Target, a methyltransferase type 12 domain-containing protein from Candidatus Thioglobus: MIDIGCGVSILADNLLAKGFNNISLLELSTIALETLKHRLKKSADKLTLYNENILDFESDSTFKLWHDRAVFHFLTDPKDQQTYLQKLDQYLQKDGLFLLATFSPDGPKECSKLNIVQYDQTKICNLLGDKFSLIKTLNEKHPHPNGSIQSFNYFLFQKTK

Starting binder, a 124-residue nanobody (VHH): QVQLQESGGGLEQAGDSLRLSCAASGLTFIYYDSGWFRQAPGKEREFVAYISDVLDGIYYTNSVKGRFTISRDNAKNTVYLQMNSLKPEDTAVYYCARDVLRLLRGLGDDWEYWGQGTQVTVSS

Folding the sequences together gives this model.
């Protein structure tokens, strides 16, 4: 699997603690990756780390699962969105799973003072086209420390072409 | 529609072995996660074992580690639970379950697809 972005996530920690392997992390921030390596100590040797921008990502590997929680929605330029989707198509195996979480249309319009693009099912399905089949959707609401509610849409796709 | 059918339950003596099977039909894609749960009399249903098709991973609850083995035969759409060194505490109705990406979503009892259960009884 590959996990796209988010240097404070404990997802890799939880998967490693349960004995799972074949975990790749892509993260732009060197500081975030160094923090993760310090936190995981010797267990970090079980990970494949890519200190890269997703738009320039290169690998000799392909993946069965492409996990993106709130990274794709920072790509506000349609050209960057298309570049991301080209990387997704190139490195996700046929029949592989794409799990995407974005802010929903009733959620925030920015994150960390940066603009984001909100997605509903219609918008993301139109963007991905016929190479991907929608398997499942979920809306989830997270309380923010400031008292507001962050509304996320989760989309699970299978690459069918 | 997805249907799950457990088989292989029965009455065993402590220290004996038993193998459960869970046959699936109606699967719409190849990447399901599979789990075994159990419910003892008067208790809540609890997680036992998990196997992932997409993560190539296996996980057990602590009380069954080293005694139970989960496996799968994808050609038969069947998941197995080999139960060795059975204890009276293993007495329960055993359920198989299927869902997607459960390790990322938690291993609670809110899975999408469930079998009807098979009784395992272990006498001392």
């Amino acid at each position: 699997m590959i996990d796209i972005g988010c240097g404070v996530s404990i997802l890799a920690d939880n998967l490693l603690a349960k004995g799972f392997n074949n975990i790749s992390l892509l993260e732009l921030s060197t500081i975030a990756l160094e923090t993760l390596k310090h936190r995981l100590k010797k267990s970090a040797d079980k990970l494949t780390l890519y200190n890269e921008n997703i738009l320039d990502f290169e690998s000799d590997s392909t993946f069965k699962l492409w996990h993106d929680r709130a990274v794709f929605h920072f790509l506000t330029d349609p050209k960057d969105q298309q570049t991301y989707l080209q990387k997704l198509d190139q490195y996700l195996q046929k029949d592989g799973l794409f799990l995407l979480a974005t802010f929903s249309p009733d959620g925030p319009k920015e994150c960390s003072k940066l603009n984001i693009v909100q997605y509903d099912q219609t918008k993301i399905c139109n963007l991905l086209g016929d190479k991907f089949s929608l398997i499942k959707t979920l809306n989830e609401k997270h309380p923010h420390p400031n008292g507001s509610i962050q509304s996320f849409n989760y989309f699970l796709f299978q690459k069918t072409k | 529609q997805v249907q799950l059918q457990e088989s292989g339950g029965g009455l065993e003596q402590a220290g004996d072995s038993l193998r459960l099977s869970c046959a699936a039909s109606g699967l719409t894609f190849i990447y399901y996660d599979s789990g075994w749960f159990r419910q003892a009399p008067g208790k809540e249903r609890e997680f036992v074992a998990y196997i992932s098709d997409v993560l190539d991973g296996i996980y057990y609850t602590n009380s069954v580690k080293g005694r139970f083995t989960i496996s799968r035969d994808n050609a038969k759409n069947t998941v197995y639970l080999q139960m060795n060194s059975l204890k009276p505490e293993d007495t329960a109705v055993y359920y198989c379950a299927r869902d997607v990406l459960r390790l990322l979503r938690g291993l609670g009892d809110d899975w999408e697809y469930w079998g009807q259960g098979t009784q395992v009884t272990v006498s001392s």

The site on the target is a hydrophobic patch of helix residues L11 and L15, loop residue F20 and strand residues M1, L65, L97, L99, I135 and L156. Polar residues around it include K18, K64, D95, K136 and Q158. The nanobody's CDR1 starts near target D95 and Q158, CDR2 near F20 and K64, and CDR3 across the leucines. Numbering is sequential along each chain, rather than by an antibody scheme.

Every structure and binding effect here is computed, and none has been measured. Each mutant is built on, and compared with, the parent, meaning the best design so far. All substitutions are in the binder.

The first mutant carries I58T in CDR2, where the isoleucine only grazes target K18 and F20. In the model, I58T renders the binder stickier toward the target. The threonine is just as peripheral, but neighbouring binder Y59 now packs on target F20, so the benefit may be indirect. This mutant becomes the parent.

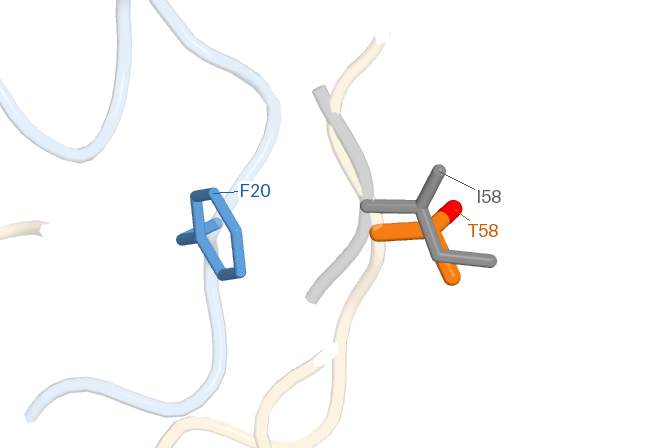
I58T beside target F20, with the old side chain gray, the new one orange and target residues blue, as in all the close-ups. Dashes in these pictures mark polar contacts in a single prediction; some don't hold up in repeat predictions, and the text doesn't count them.

Y59Q in CDR2 comes with L103K in CDR3. Both original residues pack on target K18 and F20, and L103 also reaches L15. The expectation is that the pair weakens binding greatly. No reliable pose emerges, so there are no new contacts to read. Losing an aromatic ring while bringing a positive charge near target K18 could be to blame.

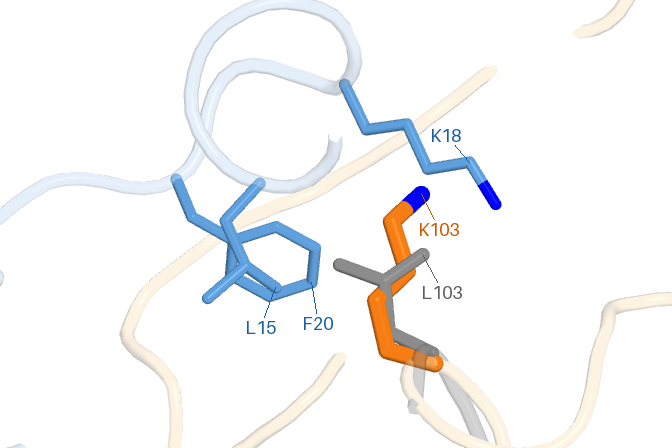
L103K with target L15, K18 and F20.

Y31F removes a hydroxyl from a CDR1 residue lying against target K64, D95, G96 and L97, while L104P replaces a CDR3 leucine on target L11 and L15. For this variant, the predicted strength of binding shrinks sharply. F31 trades its former partners for target Q158, and P104 keeps only L11. The hydroxyl may help position the ring, and proline may distort CDR3, but the effects cannot be separated.

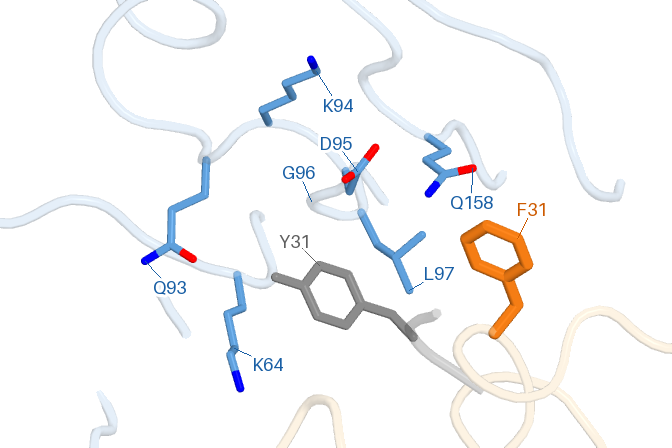
Y31F with target K64, D95, G96, L97 and Q158.

V54E changes a CDR2 valine that rests on target K64 and L65. The substitution is predicted to make the binder far less sticky. E54 lies against target L65 and L97 and forms no salt bridge with K64. A carboxylate among leucines probably pays for shedding water and gets little in return.

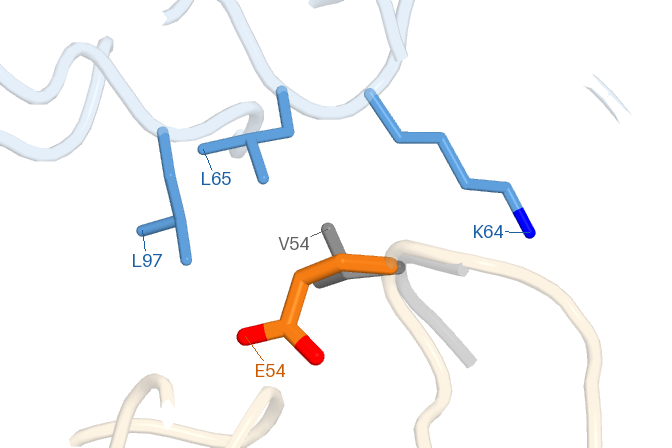
V54E with target K64, L65 and L97.

Y50F and D56E are both in CDR2. Y50 packs on target F20, while D56 hydrogen-bonds to target N22 and forms a salt bridge with K64. The prediction is that together they leave binding about unchanged. F50 stays on F20, and E56 keeps both polar interactions while adding packing on K64. Preserving the ring and the charge seems sufficient, and the parent is retained.

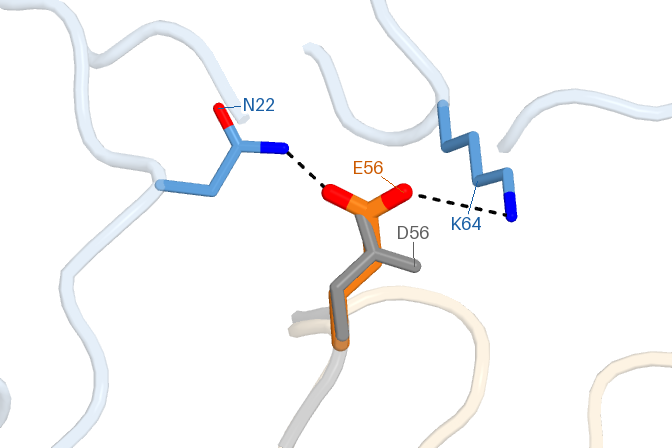
D56E with target N22 and K64.

V54I alters the valine on target K64 and L65 again. For this variant, the computed strength of binding persists at about the parent's level. The isoleucine keeps both partners and also reaches target L97. The position apparently accepts a slightly larger aliphatic group without rewarding it, so valine stays.

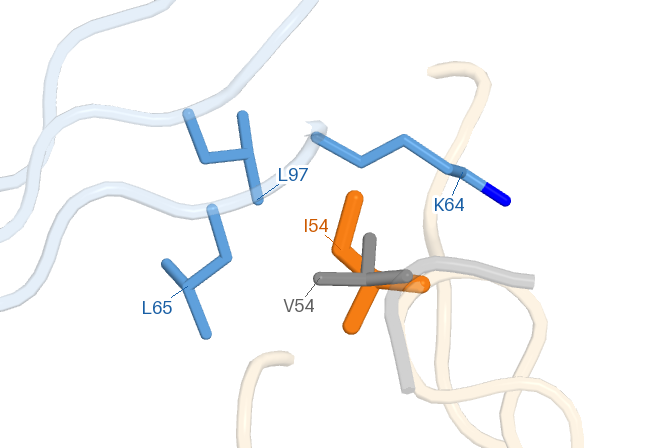
V54I with target K64, L65 and L97.

L55Y puts an aromatic ring in place of a CDR2 leucine on target M1 and F20. As modelled, it leaves the binder less sticky. The tyrosine holds those contacts and adds target L65, but binder V54 loses target K64, L101 loses L97 and L104 loses L15. The bulkier side chain may be pushing its neighbours out of place.

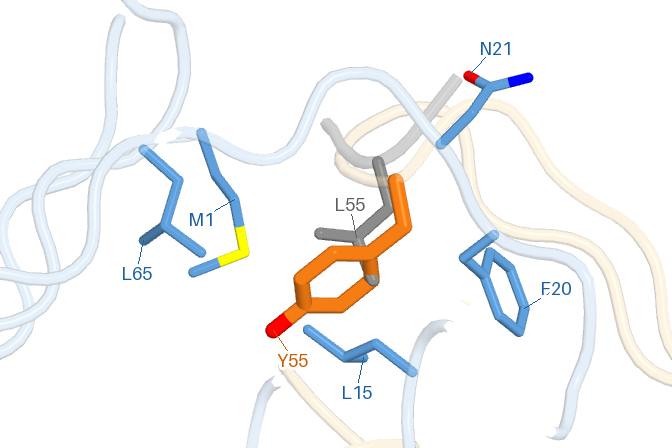
L55Y with target M1, L15, F20 and L65.

F29V and I30T sit side by side in CDR1. In this parent, F29 packs on target I135 and I30 has no stable partner. The pair is expected to strengthen binding. V29 touches both I135 and Q158, while T30 packs on and hydrogen-bonds to target D95 and makes a backbone hydrogen bond with Q158. Binder L55 also gains target L15. Smaller side chains and a hydroxyl plausibly suit this polar edge, though neither substitution is tested alone. Both pass into the new parent.

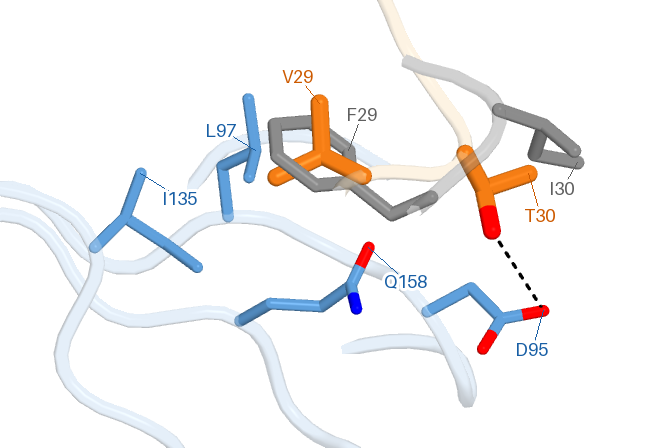
F29V and I30T with target D95, L97, I135 and Q158.

Y50Q replaces the ring on target F20, and D53N neutralises a CDR2 residue with a backbone hydrogen bond to target K64. Here the predicted strength of binding falls steeply. Q50 has no lasting contact, N53 only brushes K64, and binder T30 loses its hold on target D95 and Q158. Changes in CDR2 thus appear able to unseat CDR1 as well.

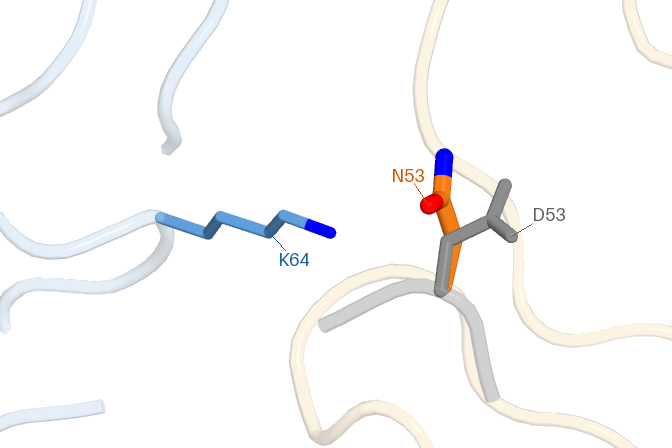
D53N with target K64.

G57Y adds a side chain where CDR2 just skims target F20, and L103I reshapes a leucine on target L15. In the model, they render the binder much less sticky. Yet Y57 packs on target G19 and F20 and hydrogen-bonds to the K18 backbone, while I103 touches L15 and K18. Elsewhere binder V29 loses target Q158 and L55 loses L15. The contacts do not readily explain so large a drop, although CDR2 may need glycine's flexibility.

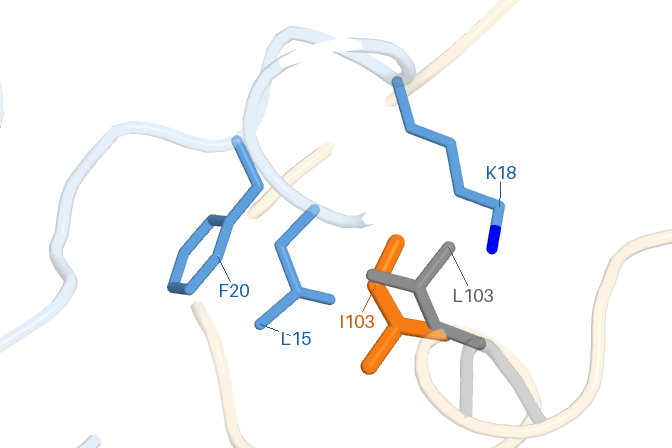
L103I with target L15, K18 and F20.

T30Y and V54Y replace the threonine bonded to target D95 and Q158 and the valine on target L65. The forecast is that they weaken binding severely. Y30 only grazes Q158, and although Y54 packs on K64 and L65, binder D53 loses its backbone bond to K64. Either ring may be too large for its place.

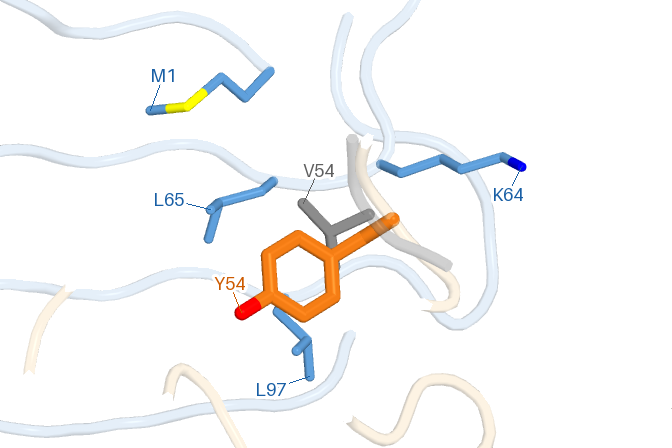
V54Y with target M1, K64, L65 and L97.

T28N changes a CDR1 residue at the fringe of target Q158, and L104T a leucine on target L11. For this mutant, computed binding strength drops a long way. N28 has no stable contact, while T104 still touches L11. Binder V29 comes off target I135 and Q158, and T30 loses its hydrogen bond to D95. A shifted CDR1, a smaller and more polar residue at 104, or both could be responsible.

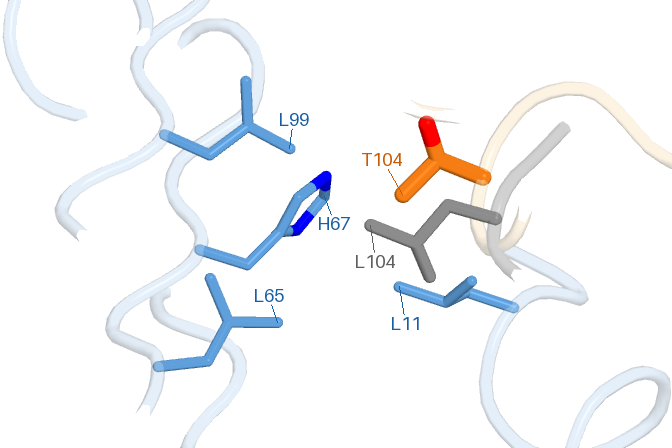
L104T with target L11, L65, H67 and L99.

T30V swaps the hydroxyl of the threonine on target D95 and Q158 for a methyl, and S52R replaces a CDR2 serine in faint contact with target F20. The binder is predicted to become far less sticky. The model finds no trustworthy pose. Valine cannot make a side-chain hydrogen bond and arginine may crowd the interface, but these remain inferences.

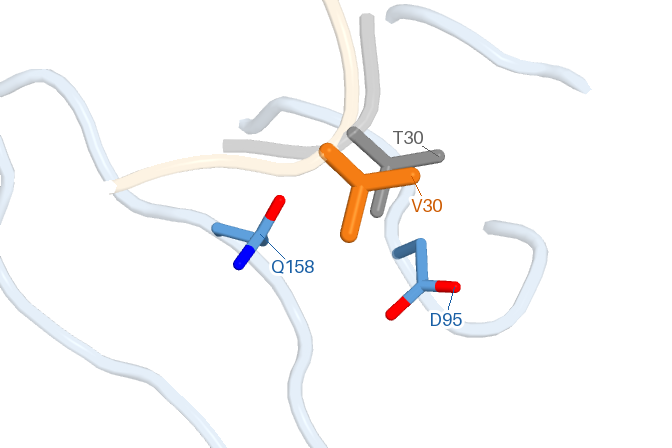
T30V laid onto the parent's pose, with target D95 and Q158.

L55N and Y59D make two CDR2 positions more polar. L55 packs on target M1, L15 and F20, and Y59 on target K18. The expectation is that they weaken binding. N55 keeps F20 and hydrogen-bonds to the backbone of target N21 but gives up M1 and L15, while D59 scarcely meets K18 despite the opposite charges. The new hydrogen bond probably does not repay the lost packing.

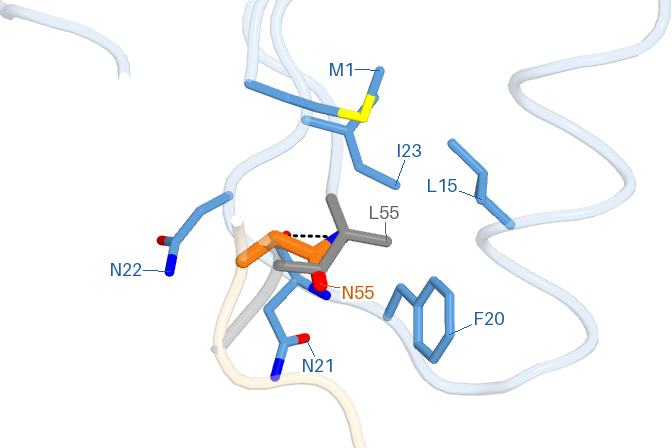
L55N with target M1, L15, F20 and N21.

T30D and Y31K introduce charges into CDR1. T30 bonds to target D95 and Q158, while Y31 packs on target K64, D95 and G96 and hydrogen-bonds to Q93. For this variant, predicted binding strength shrinks greatly. D30 has no steady partner, and K31 only brushes target L97 and Q158. Repulsion between D30 and target D95 is a plausible cause, as is the missing ring.

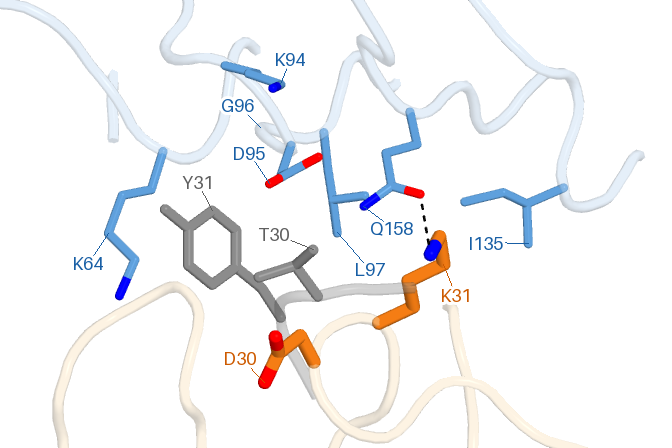
T30D and Y31K with target K64, D95, G96, L97 and Q158.

T30S trims the threonine on target D95 and Q158, and L55Y returns at the leucine on target M1, L15 and F20. As modelled, they leave the binder much less sticky. S30 keeps the packing and the backbone bond but loses the hydrogen bond to D95, while Y55 again adds target L65. L55Y alone was unfavourable in an earlier parent, so serine's share is uncertain, but threonine's methyl may help orient its hydroxyl.

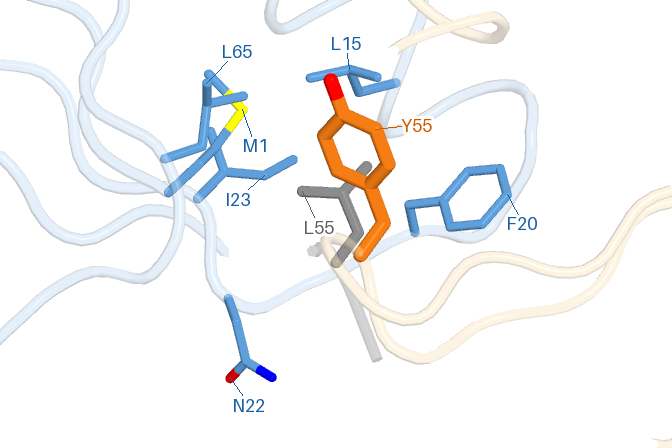
L55Y with target M1, L15, F20 and L65.

Y50F, at the ring on target F20, is paired with L101A, which shortens a CDR3 leucine packed against target L65, L97, L99 and L156. The prediction is that they strengthen binding. F50 remains on F20, and A101 only grazes L97 and L156. Around it, binder V100 gains target L97, L104 gains L65 and L55 gains I23. The smaller residue may let its neighbours settle closer. Y50F made little difference alongside D56E, which points toward L101A without isolating it. Both are kept.

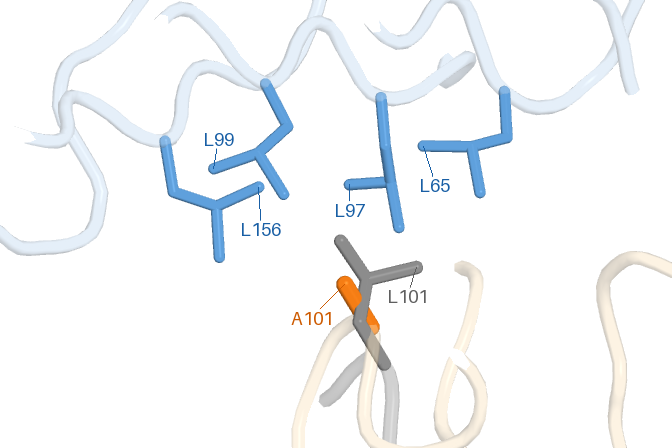
L101A with target L65, L97, L99 and L156.

This mutant is the best design overall, carrying F29V, I30T, Y50F, I58T and L101A. It has a confidently modelled interface and is predicted to bind far better than the start.

Final binder: QVQLQESGGGLEQAGDSLRLSCAASGLTVTYYDSGWFRQAPGKEREFVAFISDVLDGTYYTNSVKGRFTISRDNAKNTVYLQMNSLKPEDTAVYYCARDVARLLRGLGDDWEYWGQGTQVTVSS

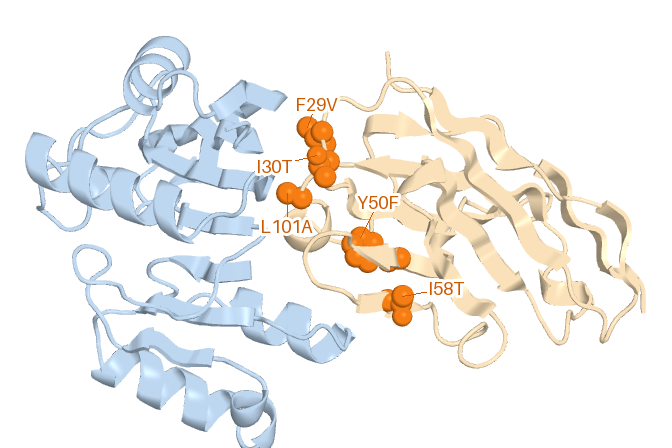
The final complex, with the target pale blue, the binder pale orange and side chains that differ from the start as orange spheres.

The predictions favor closely fitted nonpolar side chains over this target's hydrophobic patch. On the binder, that means valine or isoleucine at 54 against target L65, leucine at 55 on M1, L15 and F20, and a ring at 50 on F20, with Y59 covering K18 and F20. Threonine is preferred at neighbouring 58. In CDR3, V100, L103 and L104 carry the packing, apparently helped by a small residue at 101.

At the polar edge, the favored CDR1 has V29 on target I135 and Q158, T30 bonded to D95 and Q158, and Y31 against K64, D95 and G96. Binder D53 keeps a backbone bond to target K64, while D99 and E112 form salt bridges with K136, though these two are never varied.

The predictions argue against a negative charge at 54 and tyrosine at 55. With less certainty, since the substitutions come in pairs, they also disfavor replacing T30 or Y31, putting polar residues at the packing positions, adding bulk at 52, 54 or 57, and proline at 104. An added contact is a poor guide by itself, and is best judged by what happens to the contacts around it.